Reading a nanobody interface with Archease

The starting design is a nanobody that sits against Archease using all three of its binding loops, or CDRs, and part of its framework. Every structure and binding effect described here is predicted by computer, not measured.

Archease sequence: MPYEYIEHTADLGFRVYGETLKELFESAIEAVMESMVERKGSSEKKEMEYSDIADTYEDLLVDLLSEIIFQVEVENKVFVDWNVEINDKRIDAQLVYEEFDPRIHNLKLEIKSVTYHNLKIRKEGKYYIAEIVCDI

Starting nanobody: EVQLVESGGGLVQPGRSLTLSCAASGFTIDNNRMGWYRQAPGKQRELVAAIRRDVTNYADSVKGRFTISRDNAKNSIYLQMNSLRPEDTALYYCAAVVTYNYRVNWYWGQGTQVTVSS

The predicted pose of the binder on its target:
Amino acid sequence: MPYEYIEHTADLGFRVYGETLKELFESAIEAVMESMVERKGSSEKKEMEYSDIADTYEDLLVDLLSEIIFQVEVENKVFVDWNVEINDKRIDAQLVYEEFDPRIHNLKLEIKSVTYHNLKIRKEGKYYIAEIVCDI
Amino acid sequence: EVQLVESGGGLVQPGRSLTLSCAASGFTIDNNRMGWYRQAPGKQRELVAAIRRDVTNYADSVKGRFTISRDNAKNSIYLQMNSLRPEDTALYYCAAVVTYNYRVNWYWGQGTQVTVSS
């Protein structure tokens, strides 16, 4: 199970999982996209690249999710597939999107920002785990 | 107070070059992700280029023609725009992603107009 919602009084929270950092980051993108947009159909696919570097994996995750949210909210993109590669605190991602179309996409939730509230990527057994809190 | 001030826009002929500058204050750019976005008439704002430290990211439409750079000593980023085309006409915004009080905030300049026409 790549993610689950957690109870949080005033915000949106996810717990995301992955056996690798790649999978953890991809689970986080999935959680954000499924929270923000419902897809009822399919349309022309377009691609974009994303790259970043940071001192910590938490910073990389926050940067990535912040860009995703911006692209959805401001640029009207609906991300439908992703390939994330993480090497030595550098991220390179290929993101696949559709242009927002109200005939096939429904907006579910507006996310204002990702926060650092209690954010820590930890490993428990074979899984990486992170709890992510967003302002709505 | 975080502020971003763009400059360097103007009217240029196709094929020519421009350099945009963005001076930041209220934070240091050293470890913050920054970028250039543009908005053409009737279109949504779109990413042009982003930078953090030595890592850059470009929109496909500008790859090979535009170069983002930074100067930490001047707390500034730049966009060198070569081989300009009419479709590059837009209001260009500097943006910074800055964490304040455990929250991620986007800060924007007021924009500088670039117009490419004969």

Residues are numbered sequentially along each chain, not by an antibody scheme. CDR1 and CDR2 lie along the target's E49 to D55, a strand running into a loop. CDR3 reaches the target's Y116 and D135 and, together with framework residues, covers a helix bearing E67 and F70. Much of this target surface is acidic.

The first variant is N57->V, in CDR2. The asparagine rests against the target's Y50 and hydrogen bonds to the backbone of E49. The result is a large predicted loss, and the nanobody can no longer be placed with confidence. Valine's side chain cannot make that hydrogen bond, which is a plausible cause.

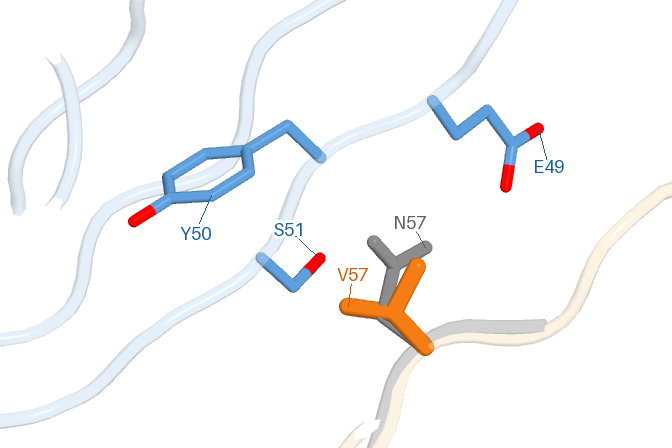
N57->V laid onto the starting pose, with the old side chain gray, the new one orange and target residues E49, Y50 and S51 blue. These views use one predicted model apiece and draw its polar contacts as dashes; the text goes by what most predictions agree on, which may be fewer bonds.

R53->N/Y102->G changes two loops. In CDR2, R53 touches the target's I53 and forms a salt bridge with D55. In CDR3, Y102 lies against the target's Y116, and their backbones share a hydrogen bond. This variant is predicted to bind far more weakly, with no dependable placement. The missing charge or glycine's flexibility could be responsible, and the pair does not separate them.

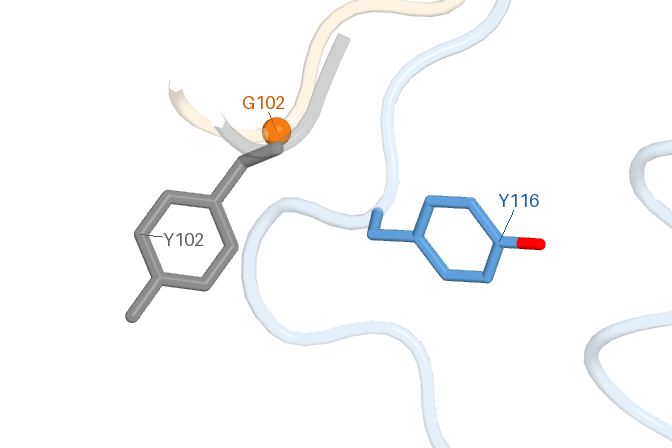
Y102->G beside the target's Y116.

R53->F/T56->Q replaces the same arginine along with T56, which only grazes the target's S51. A large predicted loss follows, and the binding geometry is uncertain. Phenylalanine could in principle cover the target's I53, but it cannot pair with D55. That may be the problem, though the glutamine could contribute.

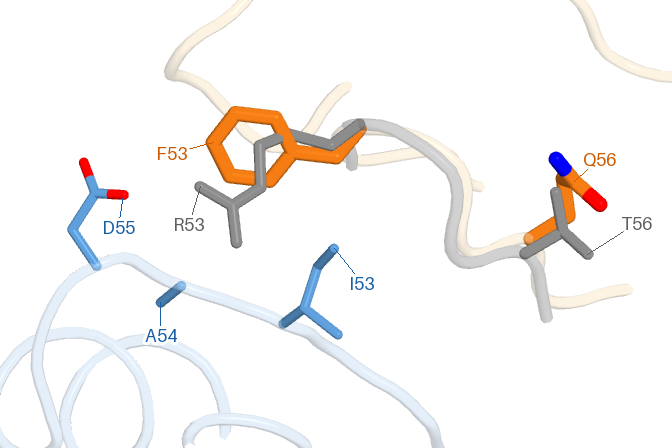
R53->F/T56->Q with target residues I53, A54 and D55.

R53->L alters only the arginine that meets the target's I53 and D55. Predicted binding is again much weaker, and no reliable complex emerges. Changing this position is therefore enough by itself. Asparagine, phenylalanine and leucine all lack a positive charge, so the lost salt bridge is a likely common thread.

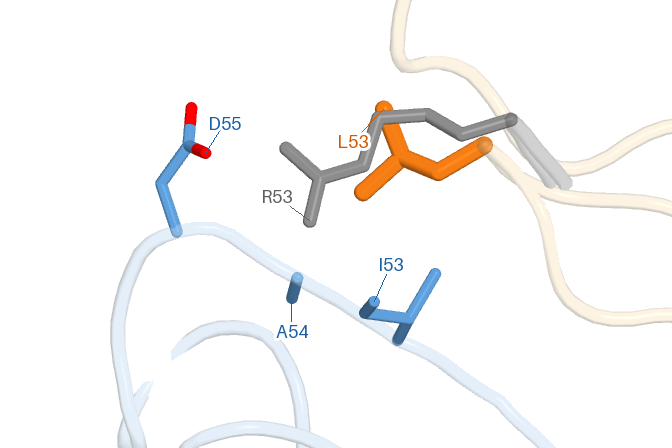
R53->L laid onto the starting pose, near target residues I53, A54 and D55.

Next comes V55->S/T99->R. The nanobody's V55, in CDR2, nestles among the target's S51, D52, I53 and R90, while T99 in CDR3 touches the target's Y116. The pair brings a large predicted loss and leaves the nanobody's position unresolved. A small, polar serine may fill valine's place poorly, but this variant alone cannot assign the blame.

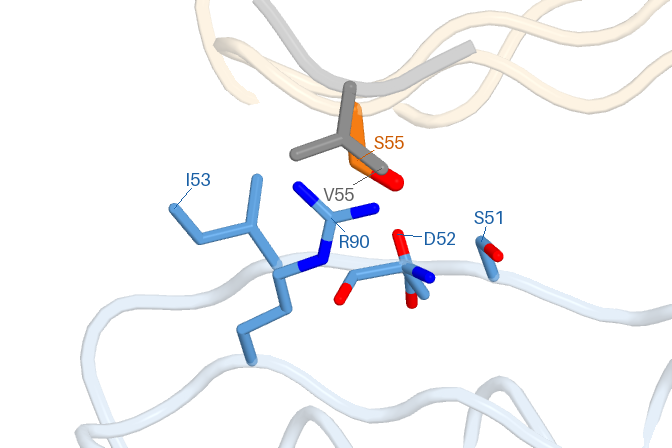
V55->S laid onto the starting pose, among target residues S51, D52, I53 and R90.

N31->H/V55->H puts histidine in place of that same valine and of CDR1's N31, which just brushes the target's D55. The variant is predicted to bind much more weakly and has no trustworthy pose. Histidine's larger, polar ring may fit badly where valine sat, although the CDR1 change could also matter. The starting design remains the running best.

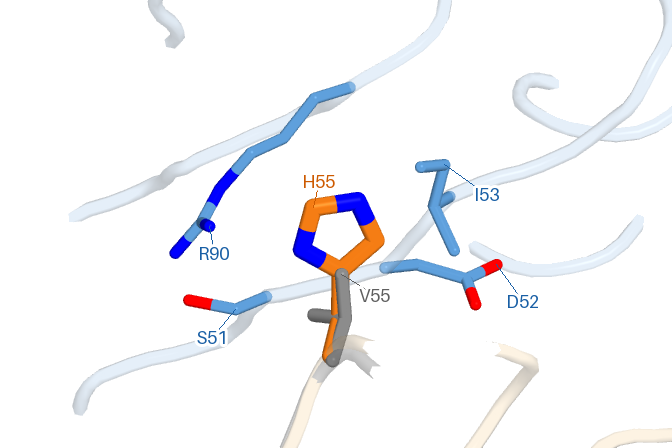
V55->H overlaid on the starting pose, with target residues S51, D52, I53 and R90.

T99->R/V104->I stays within CDR3. Both old residues touch the target's Y116, and V104 also meets V62 on the target's helix. This is a predicted gain, and the variant becomes the running best. R99 forms salt bridges with the target's D59 and D63 and hydrogen bonds to Y116 and the D59 backbone. I104 lies against the target's V62, D63 and S66, and the nanobody's W106 gains a hydrogen bond to S66. A positive charge beside two acids is an appealing explanation, but the changes arrive together and neither can claim the gain alone.

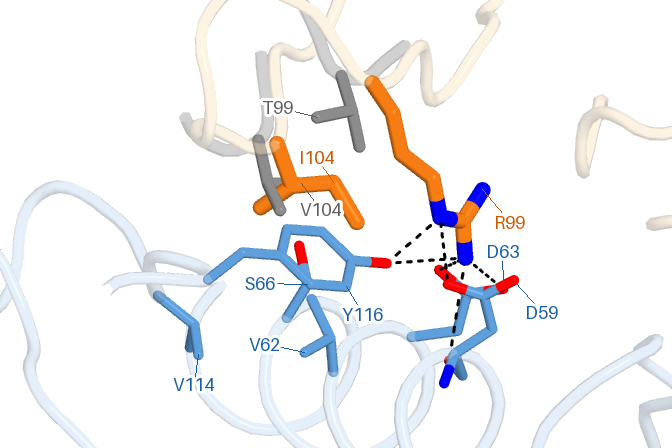
T99->R/V104->I with target residues D59, V62, D63, S66, V114 and Y116.

R99->T keeps I104 and removes the arginine that engages the target's D59, D63 and Y116. Against the new running best, the predicted loss is large, with no secure placement. Isoleucine at 104 thus does not sustain the gain alone, and arginine's charge or reach probably matters.

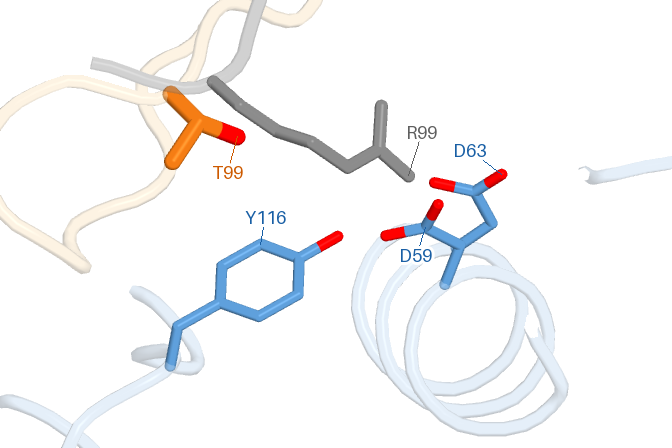
R99->T near the target's D59, D63 and Y116.

R99->K exchanges that arginine, with its salt bridges and hydrogen bonds, for lysine. The variant is predicted to bind more tightly and takes over as the running best. Yet K99 merely rests against the target's Y116, and the nanobody's N31 loses a hydrogen bond to the target's D55. These contacts do not explain the gain. Lysine does keep a long, positive side chain near an acidic surface, which may be why both it and arginine fare better than threonine.

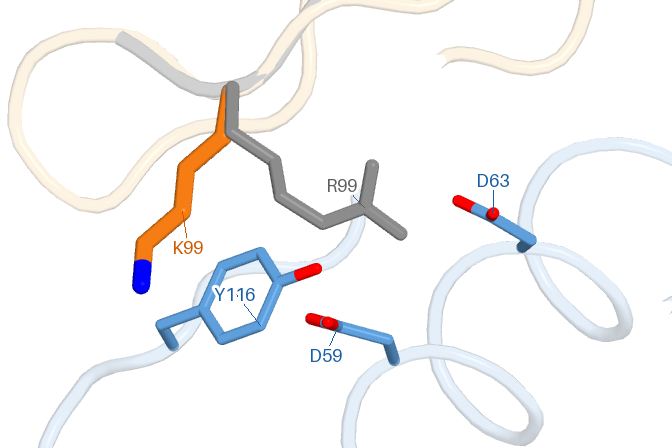
R99->K near the target's D59, D63 and Y116.

R53->W/V55->R returns to CDR2. Here R53 touches the target's I53 and A54 and pairs with D55, while V55 still sits against the target's strand and R90. Predicted binding falls sharply, and the arrangement of the complex is unclear. The variant removes the salt bridge and puts a bulky positive residue near the target's R90, either of which could be costly.

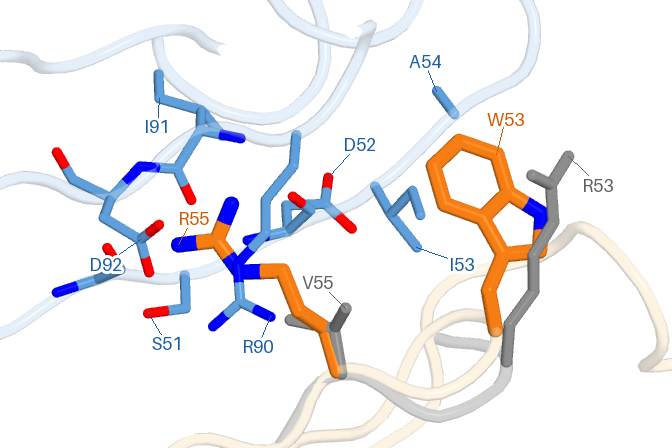
R53->W/V55->R laid onto the running best's pose, with target residues including D52, I53, A54 and R90.

R52->L changes the neighboring CDR2 arginine. It forms salt bridges with the target's D52 and D63, hydrogen bonds to the I53 backbone, and contacts I53 and A54. The outcome is a large predicted loss, without a credible pose. Leucine can make none of those polar interactions, so it probably removes a link to both the target's strand and its helix.

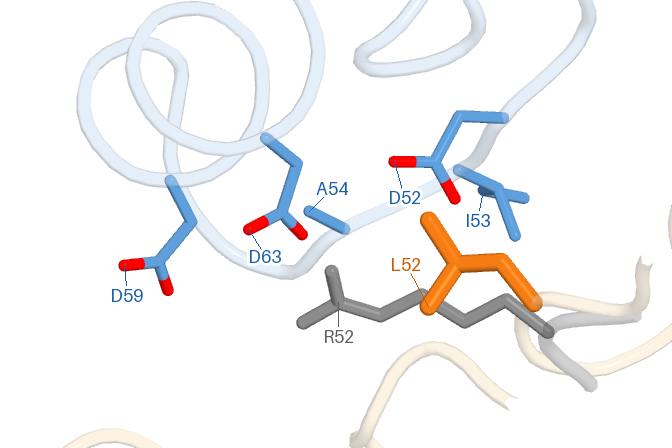
R52->L laid onto the running best's pose, with target residues D52, I53, A54, D59 and D63.

I104->A shortens the CDR3 side chain that now leans on the target's V62 and S66. Tighter binding is predicted, making this the running best, with K99 retained. A104 forms a hydrogen bond from backbone to backbone with the target's V114. Elsewhere, the nanobody's R53 loses touch with the target's A54, its W106 loses the hydrogen bond to S66, and its E46 comes close to the target's similarly charged E75. The smaller side chain may let the CDR3 backbone approach the target's strand, outweighing those costs.

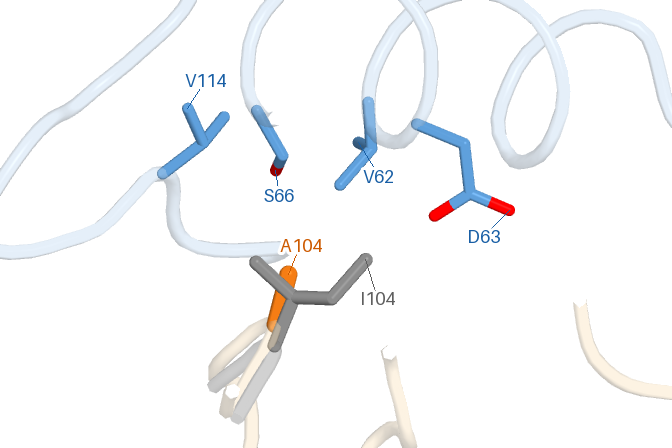
I104->A with target residues V62, D63, S66 and V114.

V55->S/A104->I replaces the valine beside the target's S51 to I53 and R90, and the alanine bonded to the target's V114. It gives a large predicted loss and no well-defined complex. This sequence differs from the earlier K99/I104 design only by serine at 55. That design had a defined interface, which points to the serine as damaging, probably through lost nonpolar packing.

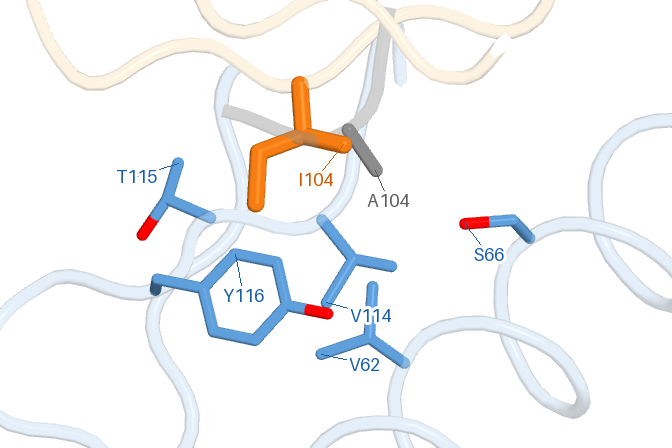
A104->I with target residues V62, S66, V114, T115 and Y116.

V55->G/N57->Q removes the same valine side chain and lengthens N57, which touches the target's Y50 and now hydrogen bonds to the backbones of E49 and S51. The variant is expected to bind far more weakly, and where it would sit is uncertain. Glycine offers little to pack with, and glutamine may overshoot the backbone partners, but their effects cannot be separated.

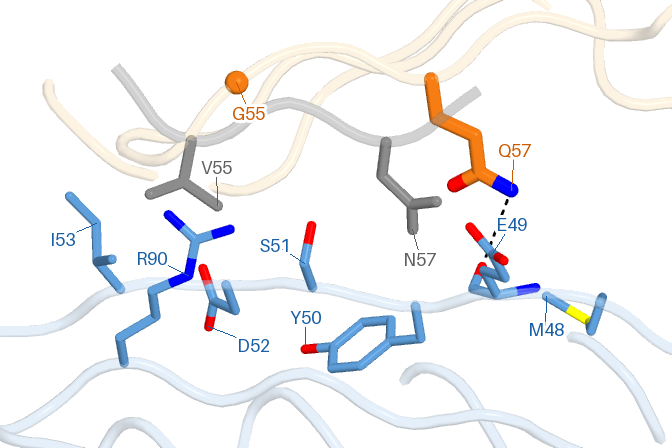
V55->G/N57->Q with target residues M48 to I53 and R90.

Y102->D changes the CDR3 residue whose backbone hydrogen bonds to that of the target's Y116. Predicted binding is essentially unchanged, so the running best keeps its tyrosine. D102 preserves the backbone bond, rests against Y116 and adds a hydrogen bond to the backbone of the target's H117. The tolerance suggests that the backbone matters more here than the aromatic ring.

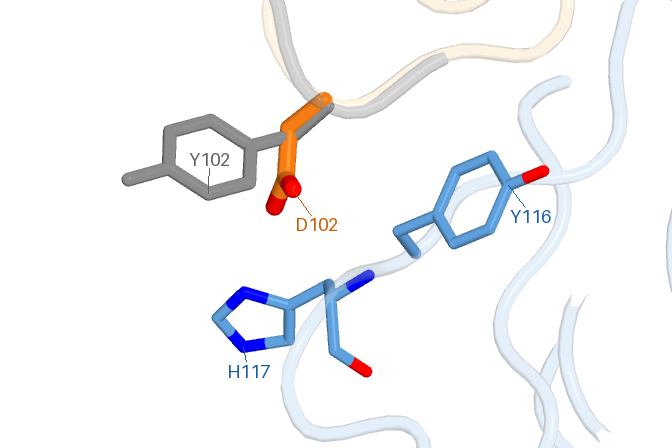
Y102->D beside the target's Y116 and H117.

The best design overall carries T99->K/V104->A relative to the start. It is predicted to bind far more tightly than the starting nanobody, and its interface is modelled with confidence.

Final nanobody: EVQLVESGGGLVQPGRSLTLSCAASGFTIDNNRMGWYRQAPGKQRELVAAIRRDVTNYADSVKGRFTISRDNAKNSIYLQMNSLRPEDTALYYCAAVVKYNYRANWYWGQGTQVTVSS

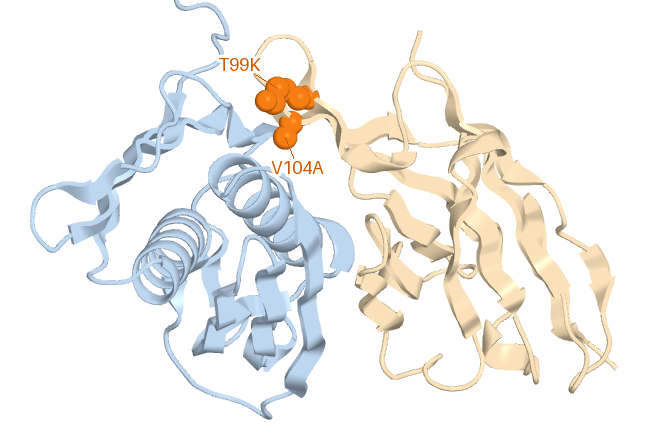
The final complex, with Archease pale blue, the nanobody pale orange and its changed side chains, K99 and A104, as orange spheres.

For this face of Archease, the predictions favor a CDR2 that combines positive charge with a close fit to the target's strand. That means arginine at nanobody position 52 for the target's D52 and D63, arginine at 53 for its D55, a compact nonpolar valine at 55, and asparagine at 57 to bond with the target's backbone. In CDR3, they favor a long, positive side chain at 99, with lysine ahead of arginine, and a small alanine at 104, whose backbone meets the target's V114. Position 102 accepts tyrosine or aspartate, with the backbone bond intact.

The nanobody's Y37, W106 and W108 cover the target's F70, while its K63 and R103 pair with the target's E49 and D135, though no variant tests these positions. The predictions argue against trading the CDR2 arginines or asparagine for hydrophobic residues, putting serine at 55, or returning to threonine at 99. Glycine and bulky residues at 55 also look risky, although they appear only alongside other changes.